Mutating a minibinder against a PadR family regulator

The starting design was a helical minibinder of 87 residues, modelled against a PadR family transcriptional regulator from Saliphagus. The structures were computed, and every shift in binding described here came from prediction, not experiment.

Target sequence: MADLTGFQRDLLFVLSGMGTPSGSELMSEVEQSQDRPVLHGRLYSNLDELVEAGYIEKGELDGRTNYYALTDEGYEKLRARHEWEQEHLEARPAADAE

Starting design: SNLSEEEAKKFINSLLSKLSSPAGKAGFIARMRDAGYTDEEAENLLVDDFMAAYREKGLDGVLELAEEFPGWPKEEAKKYREERAAQ

Here is the predicted structure of the unmutated complex.
């Protein structure tokens, strides 16, 4: 996770809720998540980096369309990050929470 | 500026013809092909990305995106920026 950009981490989290989306399905969901447009070049270049890093895999849905899915390594990294985030939020001092 | 979308698209198409460096467009086309698009579809998606940059930041957004491509014609970009600064 320290080696990922915030956008790449967001891609992994959005993907974790979708199973095996196509690139266009993933793009639509990411745009909804961040409430702003996502460039095709940015999306697919970052997906390629995540495939190369071993955090997602790309497969063929049909002769023309690919799908994307988390690997076990990608899922484990997301779970560890989520637990880390949860620990810090739960440690928030009561004075700040007032 | 406040160009119509038609005028902005004409400017973008003109700019993309000047970004005809094989390395820049070829890389984008190859990435889109690997994602399942034809080369014709990939070229349309490139225009769509520039239009989205225009809608977000106007011509400044278009020029910023263009600078991310290898072989971006720096002299032409400088001319466009100088012309805009003079207005």
């Amino acid at each position: 996770m320290a080696d990922l950009t915030g956008f790449q981490r967001d891609l992994l989290f959005v993907l974790s809720g979708m199973g095996t989306p196509s690139g266009s399905e993933l793009m639509s969901e990411v745009e909804q998540s961040q409430d702003r447009p996502v460039l095709h070049g940015r999306l697919y270049s970052n997906l390629d980096e995540l495939v190369e890093a071993g955090y997602i895999e790309k497969g063929e849905l049909d002769g023309r369309t690919n799908y994307y899915a988390l690997t076990d390594e990608g899922y484990e990294k997301l779970r560890a990050r989520h637990e880390w985030e949860q620990e810090h939020l739960e440690a928030r001092p009561a004075a700040d929470a007032e | 500026s406040n160009l119509s979308e038609e005028e902005a698209k004409k400017f973008i198409n003109s700019l993309l013809s000047k970004l005809s460096s094989p390395a820049g467009k070829a890389g984008f086309i190859a990435r889109m092909r690997d994602a399942g698009y034809t080369d014709e579809e990939a070229e349309n998606l490139l225009v769509d990305d520039f239009m989205a940059a225009y809608r977000e930041k106007g011509l400044d957004g278009v020029l910023e995106l263009a600078e991310e491509f290898p072989g971006w014609p720096k002299e032409e970009a400088k001319k466009y920026r100088e012309e805009r600064a003079a207005q």

The binder sat on the target mainly through its second and third helices. From helix 2, F28, R31, M32 and A35 covered the target helix bearing H40, G41, Y44 and S45, while R31 and D34 formed salt bridges with target D48 and K58, respectively. Binder Y37, in the following loop, hydrogen-bonded to target Y44. From helix 3, L45 touched target H40, and D49 hydrogen-bonded to that histidine and to the backbone of target H40 and G41. Binder L65, in helix 4, rested on target L39.

All mutations were in the binder. Each mutant was made from, and compared with, the parent sequence, meaning the best design up to that point.

The first mutant combined T38→I with D49→N, and predicted binding was greatly reduced. No reliable placement on the target emerged. Loop residue T38 had made no stable contact, whereas D49 had bonded to target H40 and G41. Asparagine lacks the charge that makes aspartate a strong acceptor for backbone NH groups, which may explain the loss, although the two mutations were not separated.

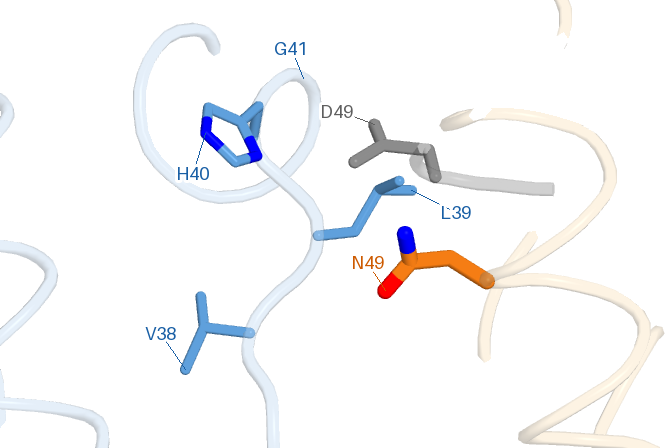
D49→N beside target V38, L39, H40 and G41, with the old side chain in gray, the new one in orange and target residues in blue. These views use one predicted model apiece and draw its polar contacts as dashes; the text goes by what most predictions agree on, which may be fewer bonds.

R31→L with E56→W gave a better predicted binder. L31 gave up the salt bridge to target D48 but still covered target Y44 and S45 and also reached G41. In helix 3, where E56 had made no lasting contact, tryptophan lay against target R36 and P37. Both mutations plausibly buried more nonpolar surface, and both entered the parent sequence.

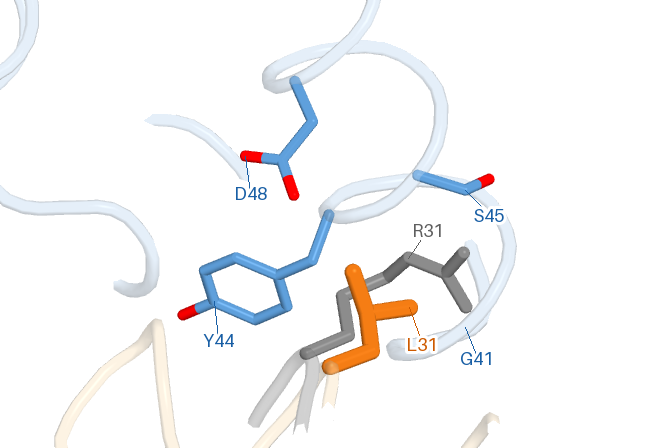
R31→L with target G41, Y44, S45 and D48.

With R33→E and D49→E, predicted affinity fell steeply. The complex could not be modelled with confidence. R33, in helix 2, had not engaged the target, so suspicion fell on position 49: glutamate keeps the charge, but its extra methylene could misplace the carboxylate at target H40 and G41. The charge reversal at 33 may also have mattered.

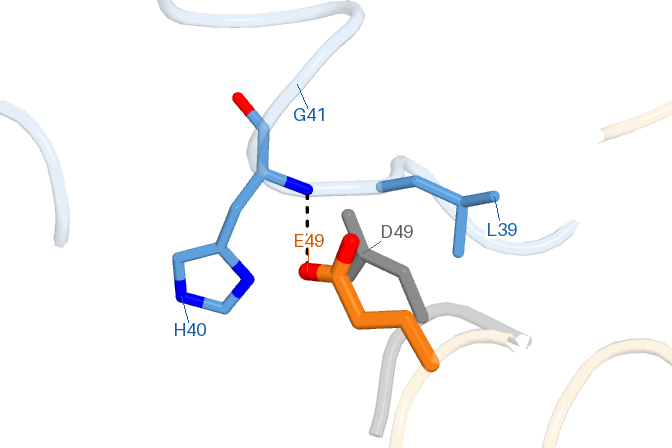
D49→E with target L39, H40 and G41.

The pairing of L31→V and D49→E came out far behind in the prediction. Again there was no dependable structure to inspect. Valine is shorter than leucine and less suited to a helix, so it may have covered target G41, Y44 and S45 poorly, adding to any cost of the longer acid at 49.

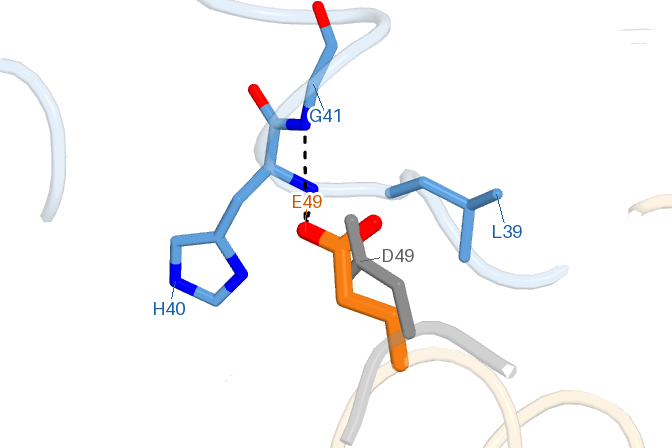
D49→E in this mutant, near target L39, H40 and G41.

Predicted binding was improved by F28→Y together with G36→F. Y28 touched target G41 just as phenylalanine had. G36, in the loop after helix 2, had only grazed target R64 and N66, but the new ring spread across target E60, G63, R64, T65 and N66. That added surface was the likelier source of the gain. Elsewhere, binder F50 and L65 reached target L39 and P37, respectively, and binder E64 paired with target R36, while a few polar contacts lapsed. Both mutations joined the parent sequence.

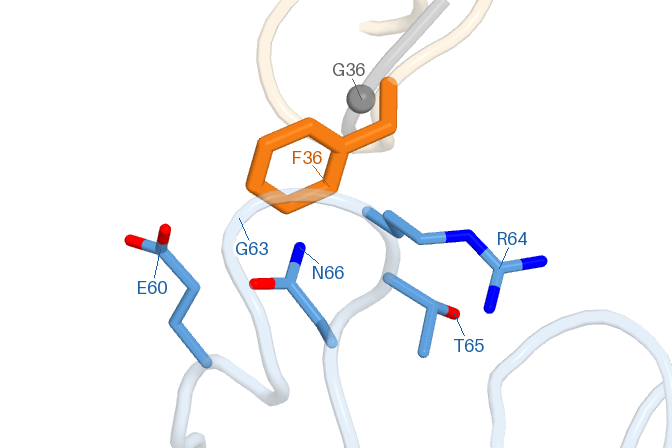
G36→F with target E60, G63, R64, T65 and N66.

A mutant carrying M32→L, D34→T and F36→H was a poorer predicted binder. L32 kept target H40 but lost Y44, and T34 lost the salt bridge to target K58. H36 gained a hydrogen bond to target N66 but no longer covered E60 or G63. The new bond apparently did not repay the combined losses.

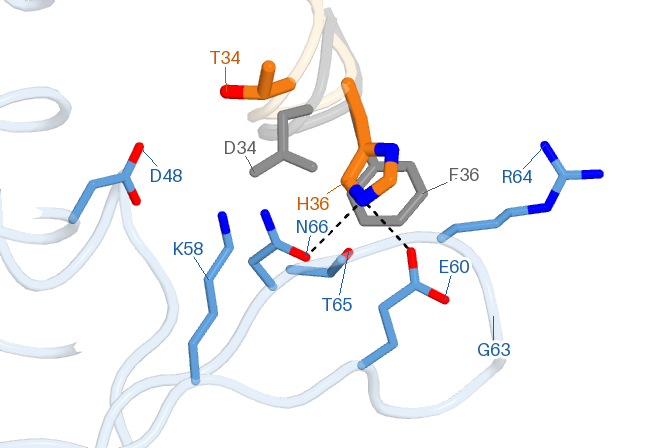
F36→H and D34→T with target D48, K58, E60, G63, R64, T65 and N66.

L65→F with F69→W was predicted to be damaging. At 65, phenylalanine kept target L39 but lost P37, and in the loop after helix 4, W69 kept target G41 but lost L39. Salt bridges to target R36 and R42 also disappeared. The larger rings seemed to fit this edge of the site less closely.

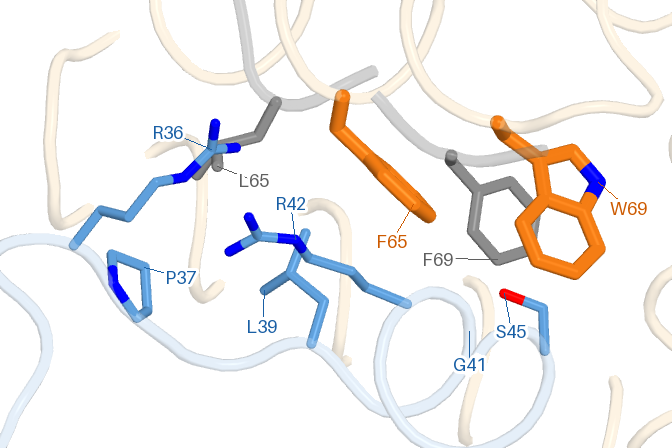
F69→W and L65→F with target R36, P37, L39, G41, R42 and S45.

Predicted affinity dropped sharply for L31→K with L45→N. Lysine restored a salt bridge to target D48 but, like the original arginine, missed target G41. N45 still touched target H40. Both positions had exchanged leucine for a polar side chain, which is costly to bury, and the ion pair evidently did not compensate.

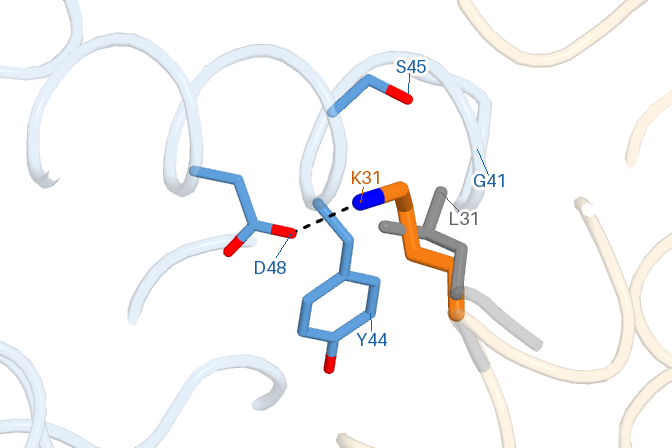
L31→K with target G41, Y44, S45 and D48.

Y37→E and L45→V together made a much poorer predicted binder. Y37 had both lain against target Y44 and hydrogen-bonded to it, whereas glutamate paired with target R64 instead. V45 stayed on target H40, but binder F36 lost target E60 and G63. An exposed salt bridge was probably a poor replacement for the aromatic contact.

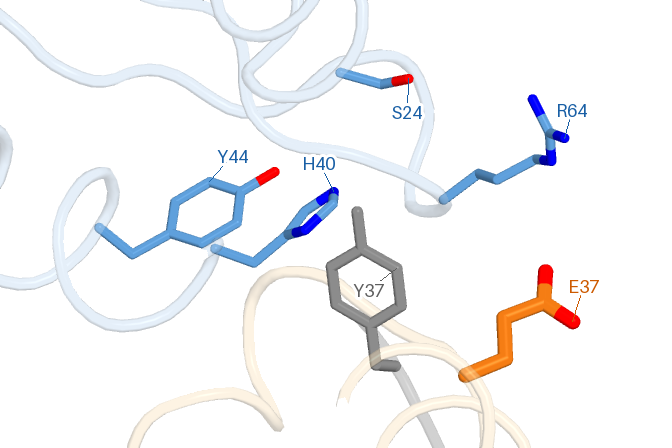
Y37→E with target S24, H40, Y44 and R64.

The combination of L31→S, M32→V and P70→Q was predicted to be severely damaging. S31 only brushed the target helix, V32 lost target Y44, and Q70 lacked even the proline's faint contact with target S45. The binder shifted, and its Y37 also left target Y44. Shortening two adjacent side chains had probably removed much of the support around that tyrosine.

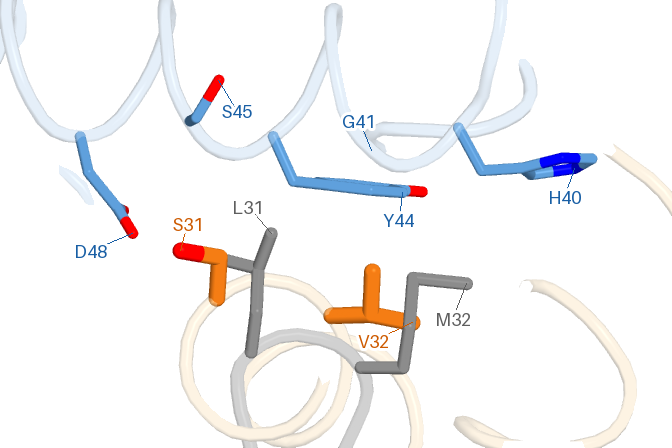
L31→S and M32→V with target H40, G41, Y44, S45 and D48.

For L31→I, D34→Y and L45→Y, predicted binding was strongly reduced. I31 retained target Y44 and S45 but lost G41. Y34 exchanged the salt bridge to target K58 for a backbone hydrogen bond and lost the bond to target N66, while Y45 remained on target H40. Binder F50 and L65 lost contacts too. Side-chain shape seemed to matter as well as hydrophobicity, though no single cause stood out.

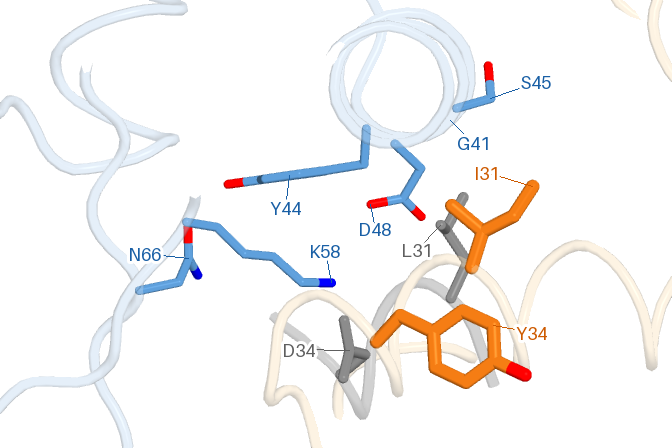
L31→I and D34→Y with target G41, Y44, S45, D48, K58 and N66.

Predicted affinity rose with D34→S, A35→H and A52→I. Serine gave up the salt bridge to target K58, making a backbone hydrogen bond to it instead, and removed a negative charge from beside target D48. A35 had touched only target Y44, but histidine fitted among target Y44, D48 and Y68, hydrogen-bonding to the backbone of the first and to the other two, while a backbone bond linked it to target N66. In helix 3, I52 added target L39 to alanine's contact with P37.

The binder also settled differently: F36 reached target K58 and G59, Y37 bonded to target N66, and Y28 and L31 left target G41. Relieved repulsion, new hydrogen bonds and extra packing could all have contributed. The three mutations were carried into the parent sequence.

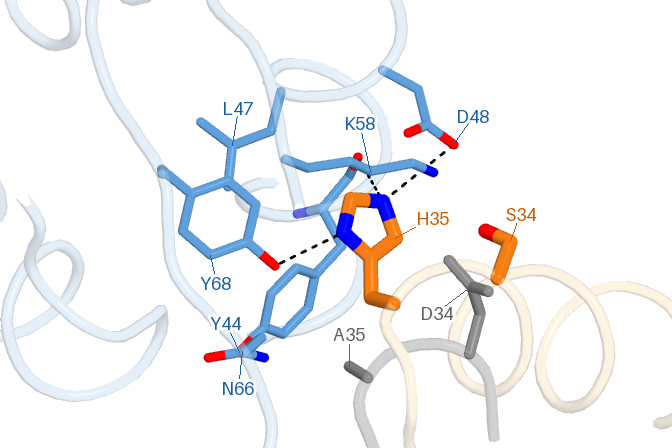
A35→H and D34→S with target Y44, L47, D48, K58, N66 and Y68.

S34→D, F36→Y and Y37→E left the next mutant far behind in the prediction. D34 again put like charge near target D48. Y36 left the target's K58 to N66 stretch for Y44, which E37 had abandoned, and binder H35 lost its bond to the Y44 backbone. The rearranged loop apparently could not do the work of both original rings.

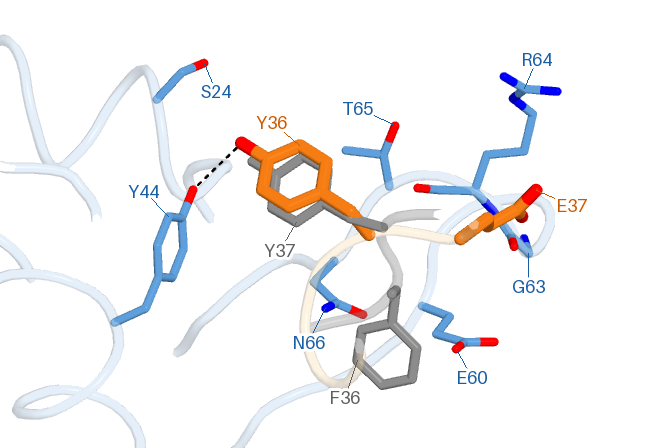
F36→Y and Y37→E with target S24, Y44, E60, G63, R64, T65 and N66.

Predicted binding was greatly reduced by D48→S, D49→E and W56→Y, all in helix 3. Binder D48 had only skimmed target H40, and Y56 preserved the contacts with target R36 and P37. E49 still bonded to the backbone of target H40 and G41 but lost the hydrogen bond to the histidine side chain. This supported the inference that glutamate was too long, though binder F36 and Y37 also lost contacts.

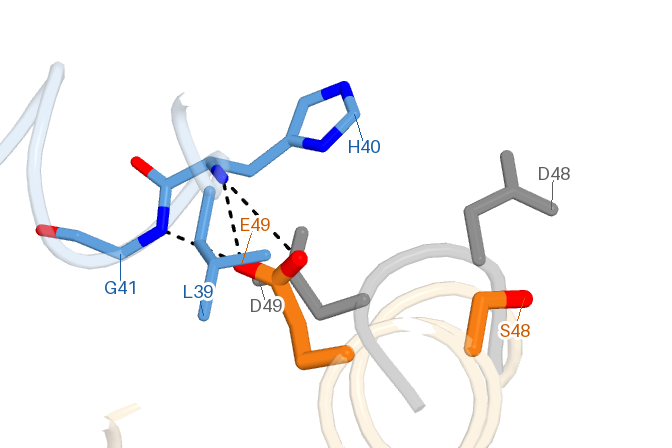
D49→E and D48→S with target L39, H40 and G41.

M32→N with I52→V produced a far poorer predicted binder. Asparagine scarcely reached target H40 and Y44, both of which methionine had covered, while V52 kept target P37 and L39. Binder H35 and F36 also lost some of their contacts. The short, polar side chain at 32 was the more probable cause.

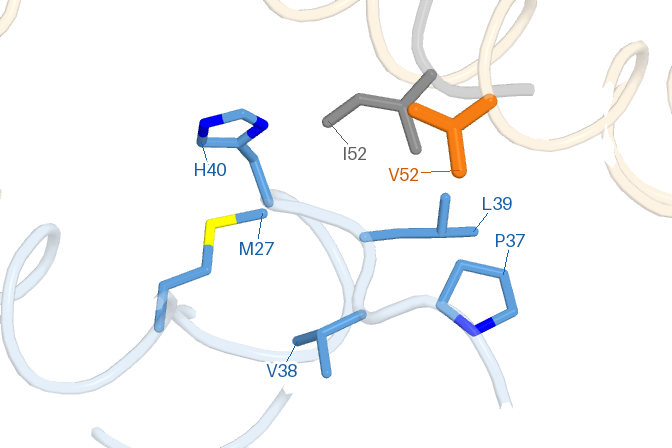
I52→V with target M27, P37, V38, L39 and H40.

Predicted affinity fell heavily when H35→Y was combined with L45→I. No trustworthy complex was obtained. Tyrosine may have been too large to reproduce histidine's bonds among target Y44, D48 and Y68, and the branched isoleucine may have sat poorly against target H40.

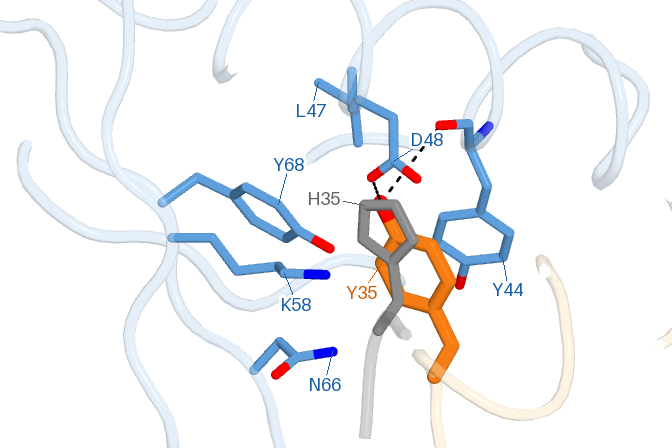
H35→Y with target Y44, L47, D48, K58, N66 and Y68.

Y37→I, D49→E and I52→Y were together predicted to be highly damaging. The binder's position was left uncertain, so no new contacts could be read. Isoleucine could not supply the hydroxyl that Y37 had offered target Y44 and N66, the acid at 49 was again lengthened, and Y52 may have crowded target P37 and L39.

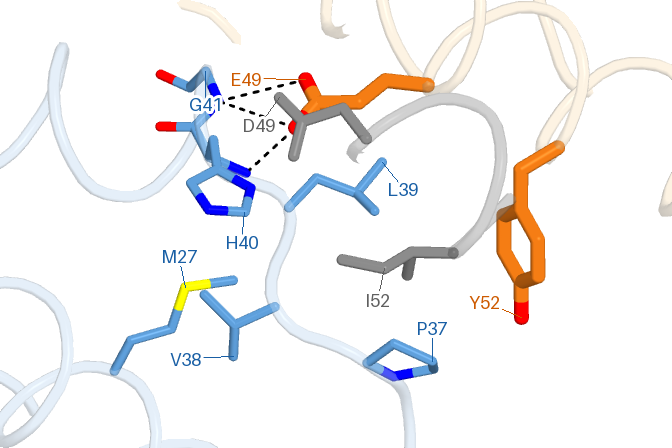
D49→E and I52→Y with target M27, P37, V38, L39, H40 and G41.

With E41→L and W56→F, predicted binding was essentially unchanged. Binder E41, in helix 3, had been only marginally in touch with target T65, and leucine made no persistent contact. F56 lay against target R36 and P37 as tryptophan had, suggesting that a smaller ring could serve there. The parent sequence was retained.

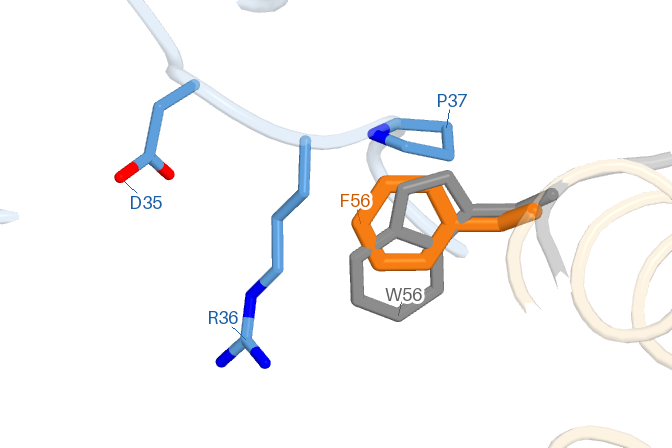
W56→F with target D35, R36 and P37.

The mutant with L45→E and D48→Q came out a long way behind in the prediction. E45 still lay against target H40, and Q48 lost a faint contact with it. Binder D49 lost its bond to the backbone of target G41, and binder F36 and Y37 each lost a contact, though others formed at target L39 and G41. Placing a carboxylate where leucine had been, one turn from D49, may have been unfavorable.

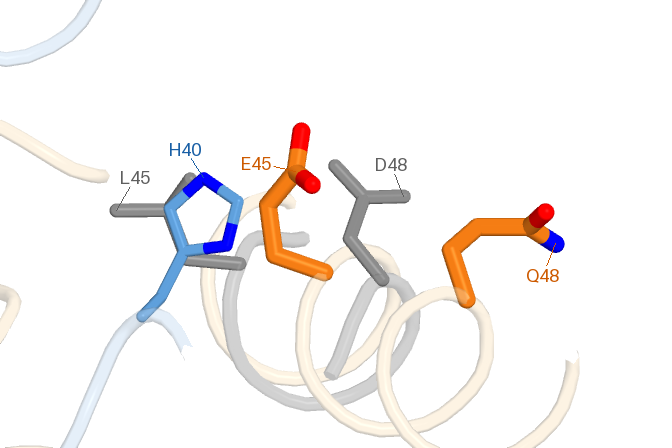
L45→E and D48→Q with target H40.

The best design overall therefore carried F28→Y, R31→L, D34→S, A35→H, G36→F, A52→I and E56→W. It was a far better predicted binder than the starting design, and its interface was modelled with confidence.

Final design: SNLSEEEAKKFINSLLSKLSSPAGKAGYIALMRSHFYTDEEAENLLVDDFMIAYRWKGLDGVLELAEEFPGWPKEEAKKYREERAAQ

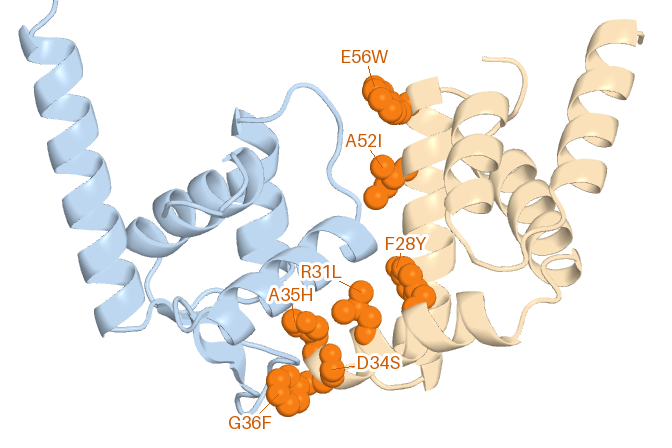
The whole final complex, with the target in pale blue, the binder in pale orange and the side chains that differ from the start as orange spheres.

Because mutations always came in groups, the lessons for individual positions remained inferences. Around target H40, Y44 and S45, the predictions favored nonpolar side chains of suitable reach: leucine at binder positions 31 and 45 and methionine at 32. They favored aspartate at 49, bonded to target H40 and the backbone of H40 and G41. Near target D48 and Y68, they favored a small neutral residue at 34 and a hydrogen-bonding histidine at 35.

The predictions also favored rings in the binder's loop, with phenylalanine at 36 over target K58 to E60, T65 and N66, and tyrosine at 37 bonded to target Y44 and N66. On the target's R36 to L39 loop, they favored isoleucine at 52, leucine at 65 and an aromatic residue at 56, either tryptophan or phenylalanine. They argued against replacing D49 even with a close relative, shortening M32, substituting L31 or L45, enlarging H35, or trading nonpolar and aromatic contacts for salt bridges.